Side-chain changes in a minibinder against a Tindallia acyl-CoA thioester hydrolase

The target, an acyl-CoA thioester hydrolase from Tindallia or possibly one domain of it: MQPVHSAVKDYRFYHQIRVRYPEVDMQQIVFNANYLTYLDMAWVEYLRNIGLDYGELLKNHEFDSVVAKVTMEYKKPARYDEVLDIYVRVPKLGNKSIPIHFTVCKEGTEEIVLEGEIFHVSYDFEKELSCPIPAFVEEKIRLFEGF

The starting design, a 68-residue minibinder: IIMIFRLQAKKKYNVGEKYRLYMIGAATGERLYLVLEVTKSYKKNGKPWFDANFLEKKPDEDLREMLQ

The site combined a strand and a helical face. The binder's first strand paired with the target's strand through backbone hydrogen bonds to A68, V70 and M72, while the binder's second strand and the following loop lay against target helix residues from A33 to V44. All structures and binding outcomes here were computed; none was measured.

In trial 1, R6Q left the binder with about the same predicted affinity. The binder's arginine had sat near target K69, a like charge. Glutamine removed that pairing, rested against K69 and hydrogen-bonded to target T71, keeping the backbone bonds. Binder M23, however, lost contact with target D40, perhaps offsetting any benefit. The starting design remained the running best.

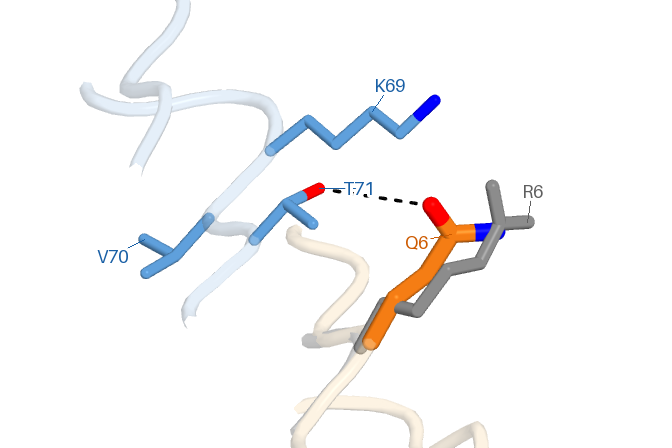
R6Q beside target K69, V70 and T71, with the old side chain gray, the new one orange and target residues blue. These views use one predicted model apiece and draw its polar contacts as dashes; the text counts only contacts that most of the models share.

Versus the running best, the I24P variant of trial 2 was predicted to be the weaker binder. The backbone of binder I24, in the loop, had hydrogen-bonded to target T37. Proline has no amide hydrogen and restricts the backbone, either of which might have disrupted that bond, but the variant could not be placed reliably. It was dropped.

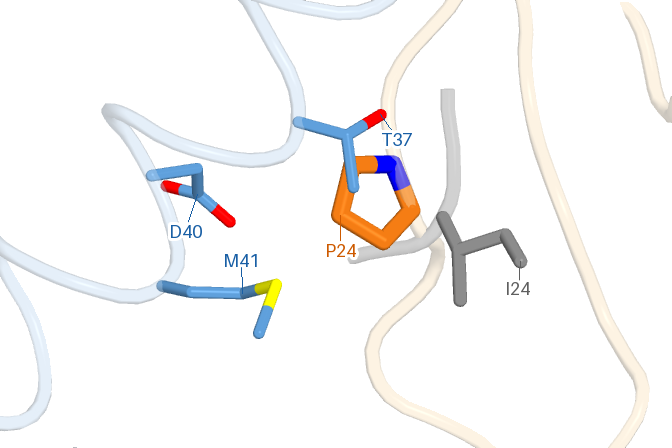
I24P, laid onto the earlier pose, near target T37, D40 and M41.

In trial 3, W49N and L67Y together decreased the binder's predicted affinity and were discarded. Binder W49 had lain against target M72 and E73, and binder L67, in the helix, against target V67. Asparagine offers far less nonpolar surface than tryptophan, and tyrosine needs more room than leucine. Either could have been responsible, and no trustworthy complex emerged.

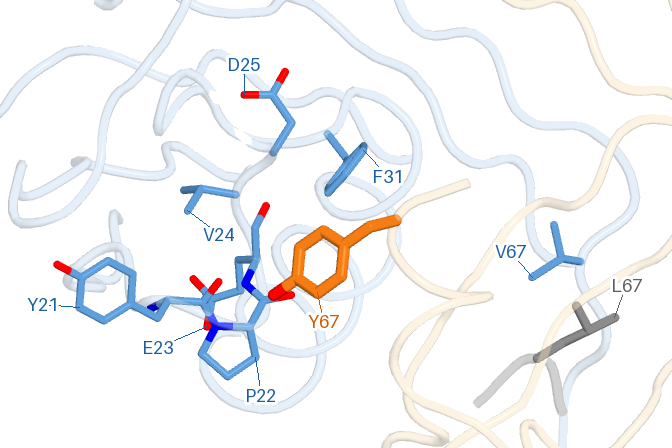
L67Y, laid onto the earlier pose, near target residues Y21 to D25, F31 and V67.

Trial 4 combined L21I, Y22W and K47Q, and the computed binding was essentially unaltered. Isoleucine kept the leucine's nonpolar contact with target A33. Binder Y22 had only grazed target A33, N34 and T37, and binder K47 had grazed target Y74; neither replacement made lasting contact. Little appeared to be lost or gained, and the set was not kept.

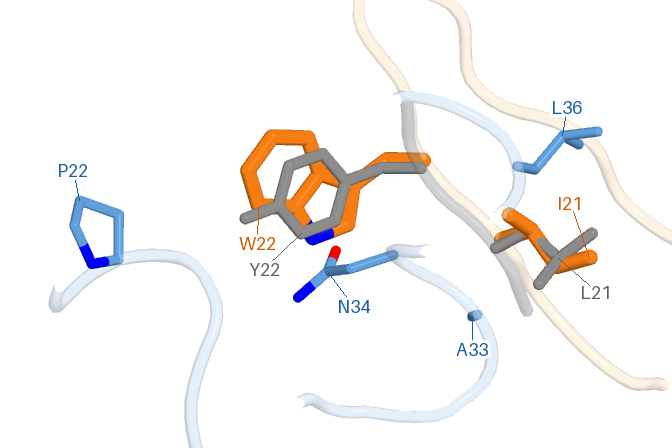
L21I and Y22W near target P22, A33, N34 and L36.

In trial 5, Q8S left the design a stronger binder in the prediction. Serine kept the glutamine's hydrogen bonds to the backbone of target M72 and Y74 and its contact with E73, but no longer leaned on Y74. Binder K47 now formed a salt bridge with target E73 and a hydrogen bond to the Y74 backbone. The shorter side chain plausibly made room for the lysine. This became the running best.

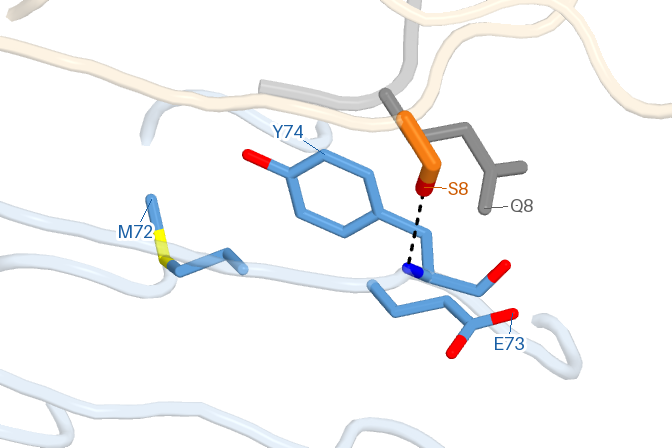
Q8S beside target M72, E73 and Y74.

Against that design, the S8H variant of trial 6 was expected to be a far weaker binder and was rejected. No dependable binding mode was found. A rigid imidazole ring may not have fitted where serine met the backbone of target M72 and Y74, a space the flexible glutamine had managed to occupy.

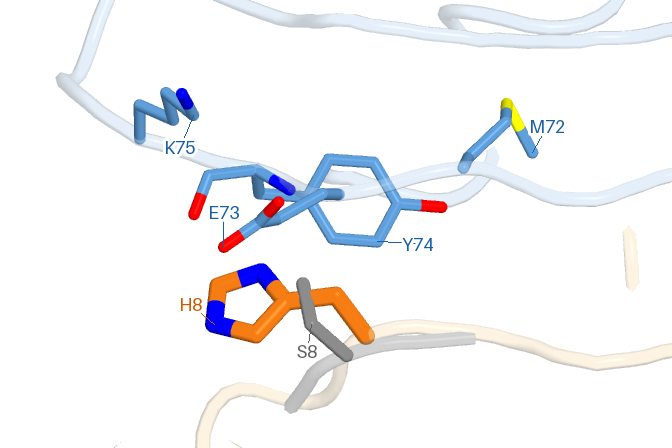
S8H, laid onto the earlier pose, near target M72, E73, Y74 and K75.

In trial 7, L7V, A26L and K47E sharply decreased the predicted affinity, leaving the complex uncertain, and none was retained. Each had a possible cost. Valine shortened the side chain touching target M72. Leucine added bulk where binder A26 sat against target D40, M41 and V44. Glutamate put a negative charge where binder K47 had paired with target E73. Their shares could not be separated.

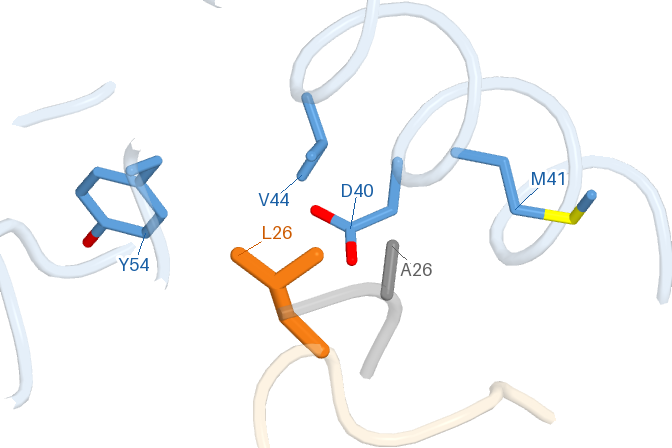
A26L, laid onto the earlier pose, near target D40, M41, V44 and Y54.

For S8I, in trial 8, the computation gave much weaker binding and no credible placement. Isoleucine branches close to the backbone, and its side chain cannot form hydrogen bonds. Together with the histidine result, this suggested that the space by target E73 and Y74 preferred a small polar residue and poorly tolerated rigid or branched bulk. Serine stayed.

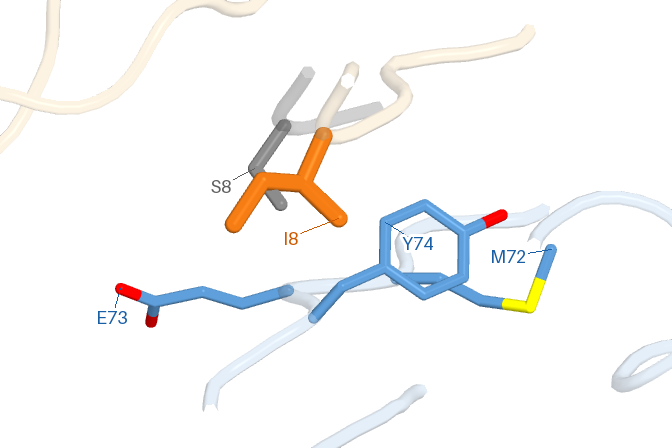
S8I, laid onto the earlier pose, near target M72, E73 and Y74.

In trial 9, I4S and R6Q gave a binder predicted to be stronger, and both were carried forward. Serine kept the backbone bonds to target A68 and V70. Glutamine again removed the like charge near target K69 and hydrogen-bonded to T71, while binder I1 gained contacts with target A68 and V121. R6Q alone had been neutral on the starting design, but I4S was never tried alone, so the gain belonged to the pair.

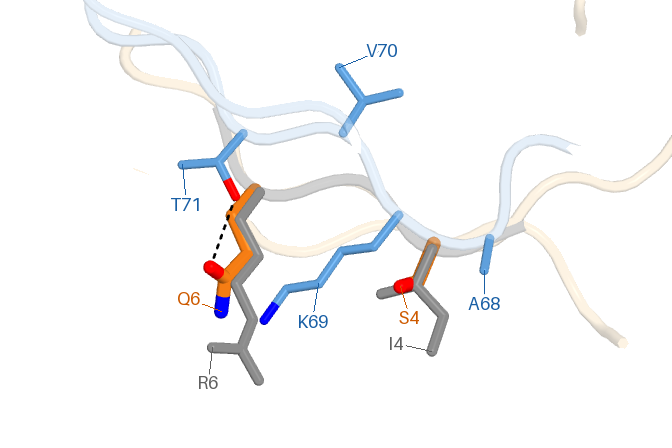
R6Q and I4S along target A68, K69, V70 and T71.

Relative to the new running best, the M3V, Q6L and R20L variant of trial 10 was modelled as a far weaker binder and was set aside. Binder M3 had reached target V67, which valine might be too short to do. Leucine could not reproduce the side-chain hydrogen bond from binder Q6 to target T71. Binder R20 had merely brushed target I29. With no reliable structure, the cause stayed open.

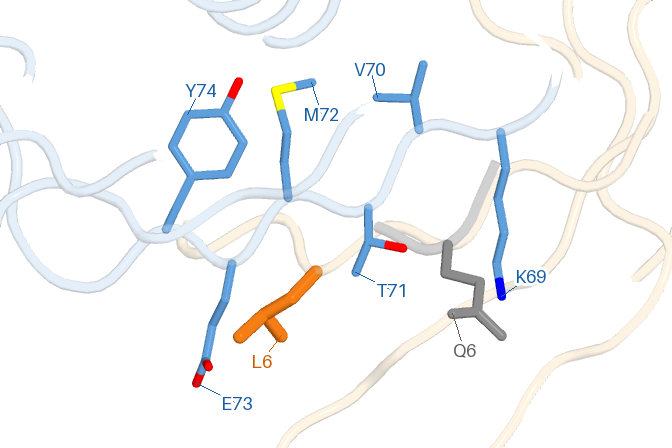
Q6L, laid onto the earlier pose, beside target residues K69 to Y74.

In trial 11, W49Y greatly decreased the binder's computed affinity, and its position on the target became uncertain. The binder's tryptophan had spanned target T71, M72 and E73. Tyrosine is also aromatic, but its smaller ring probably could not cover the same surface, a reading consistent with trial 3, which included asparagine here. Tryptophan was retained.

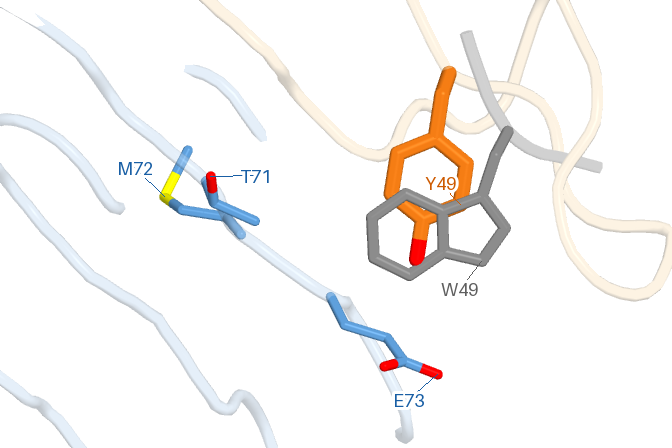
W49Y beside target T71, M72 and E73.

Trial 12 introduced G25P, A27L and F54L, for which tighter binding was computed. Binder A27 had touched only target Y54, whereas leucine reached V44, Y54, G55 and L58, a largely nonpolar patch. Proline skimmed target D40 as glycine had, and may have stiffened the loop. Binder position 54 made no persistent contact before or after. Binder Y22 also gained contact and a hydrogen bond with target N34, and binder I1 touched target V66. The added nonpolar contact was a plausible cause, though no substitution was isolated. All three entered the running best.

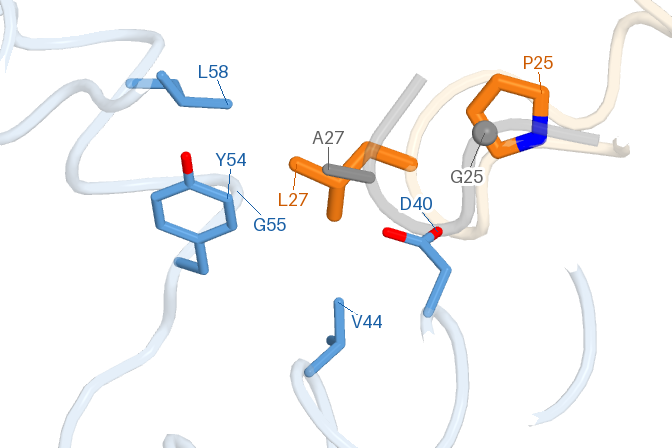
A27L and G25P near target D40, V44, Y54, G55 and L58.

In trial 13, P48Y and M66H left an about equally good binder by prediction. Neither binder position, one in the fourth strand and one in the helix, held a stable contact with the target before or after. The pair was not adopted.

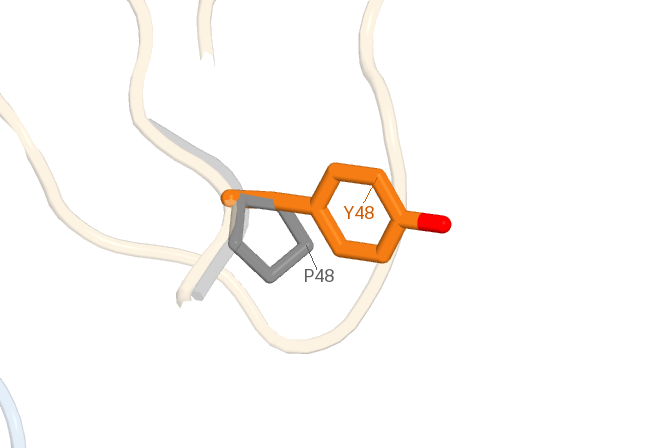
P48Y, with no target residue close enough to be drawn.

Versus the running best, the V35I, P48Y and L55I variant of trial 14 was expected to bind about as well. These positions in the binder's third and fourth strands stayed off the interface, which probably explained the small effect. The running best stood.

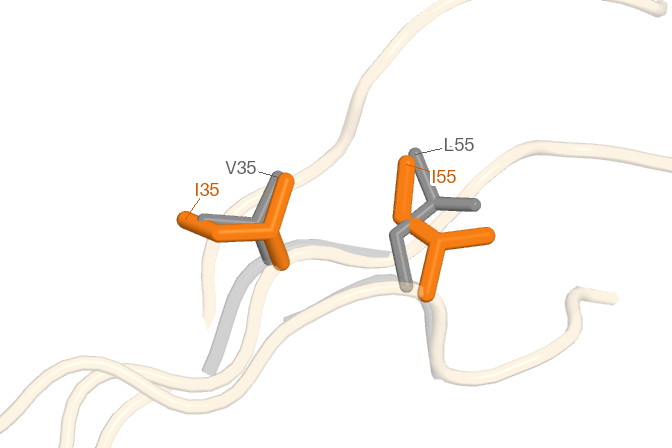
V35I and L55I, with no target residue near enough to show.

V35I alone, in trial 15, did not appreciably alter the predicted affinity and was not kept. It added a carbon to a binder side chain that still did not engage the target.

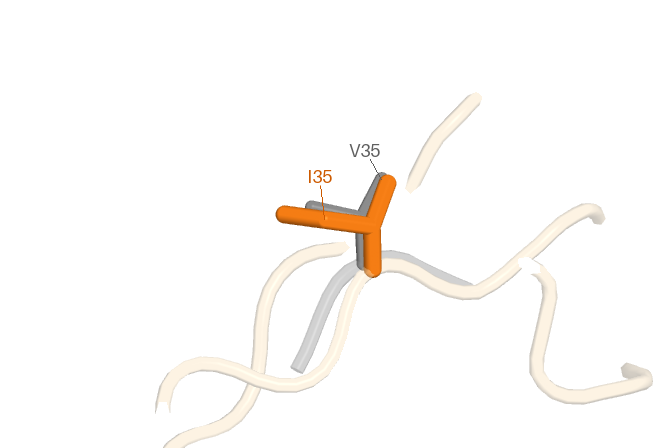
V35I, with no target residue within drawing range.

For M66H alone, in trial 16, computed binding was again about the same. Histidine, like methionine, made no sustained target contact. Neighbouring binder L67 picked up a contact with target F31, but without evident benefit, and methionine stayed.

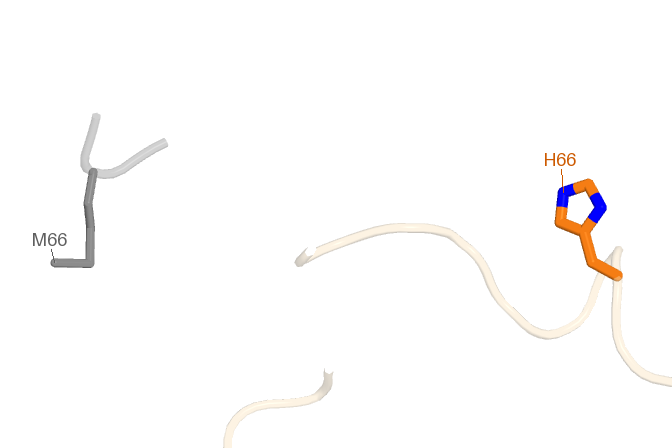
M66H, with the old binder laid onto the new pose and no target residue close enough to draw.

In trial 17, I1W, Q6L and I24L left a much weaker predicted binder with no well-defined placement, and were rejected. Tryptophan may have been too large for the spot binder I1 occupied against target V66, A68 and V121. Q6L again removed the side chain that hydrogen-bonded to target T71. I24L could in principle preserve the backbone bond to target T37. Both variants containing Q6L fared badly, which made it a suspect without proving it the cause.

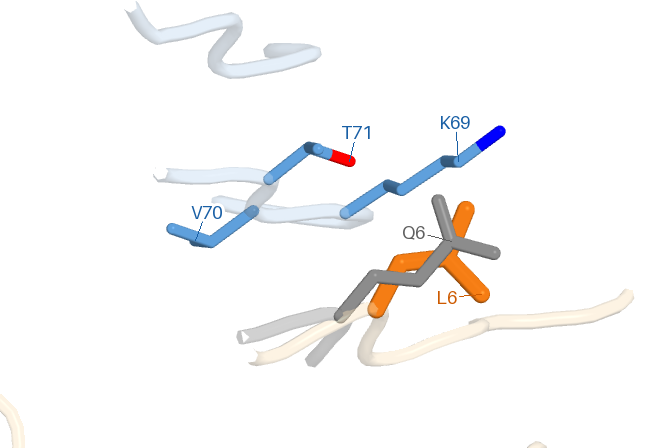
Q6L beside target K69, V70 and T71.

Compared with the running best, the V35I and P48Y variant of trial 18 was modelled as a similar binder and was passed over. Neither residue settled against the target. Binder I1 lost its contact with target V66 at no apparent cost.

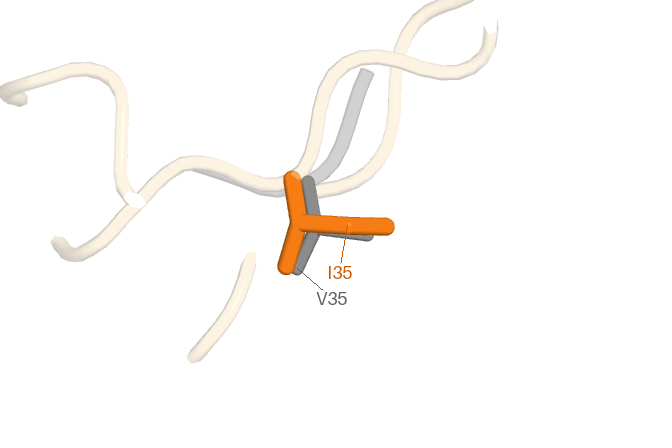
V35I, shown without target residues because none was close enough.

In trial 19, P48Y alone made little difference to the predicted affinity and was not adopted. Although it lay between the binder's contacting residues K47 and W49, tyrosine found no lasting target contact, just as proline had not.

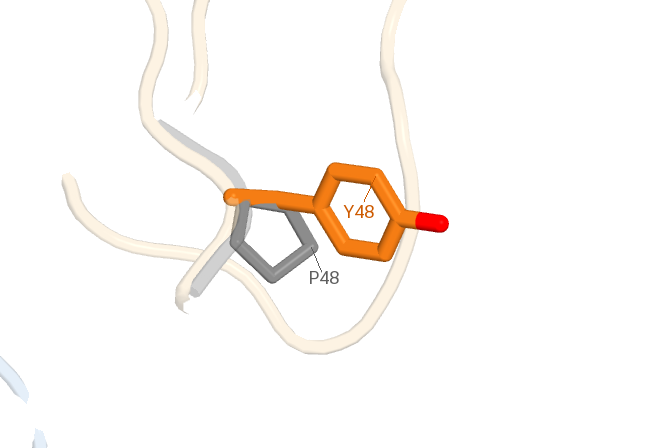
P48Y, with no target residue near enough to appear.

The overall best was the design from trial 12, carrying I4S, R6Q, Q8S, G25P, A27L and F54L. It was predicted to bind far better than the start, with a confidently modelled interface.

Its sequence: IIMSFQLSAKKKYNVGEKYRLYMIPALTGERLYLVLEVTKSYKKNGKPWFDANLLEKKPDEDLREMLQ

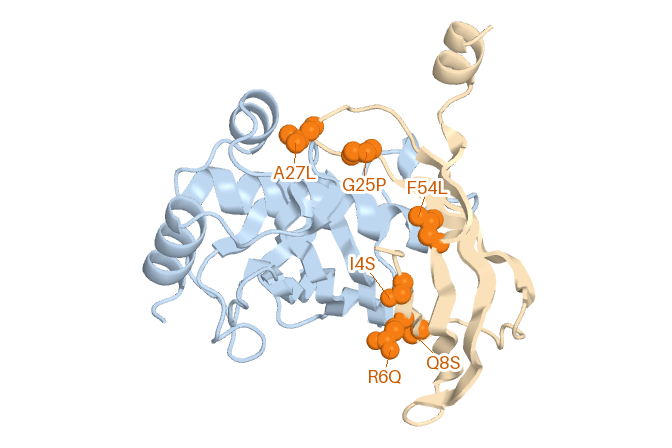
The final complex, with the target pale blue, the binder pale orange and side chains that differ from the start as orange spheres.

The predictions favored a binder that paired its backbone with target A68, V70 and M72, with nonpolar binder residues I1, M3, F5 and L7 alongside. The best-supported side-chain preferences were serine at binder position 8, by the target's Y74 backbone, and tryptophan at 49, over target T71 to E73. Binder K47 supplied a positive charge for target E73. Serine at binder position 4 and glutamine at 6, the latter hydrogen-bonded to target T71, were favored as a pair.

On the helical face, the favored arrangement had binder L21 and M23 against target A33 and L36, binder Y22 bonded to target N34, and the backbone of binder I24 and A26 bonded to target T37 and D40. Binder L27 covered the patch around target Y54 and L58, though its benefit was seen only together with G25P and F54L.

The predictions argued against histidine or isoleucine at binder position 8, proline at 24 and a smaller ring at 49. Leucine at 6 or 26, glutamate at 47 and tryptophan at 1 were suspect only as members of unfavorable combinations. The substitutions tried at binder positions 35, 48, 55 and 66, all off the interface, offered no predicted gain.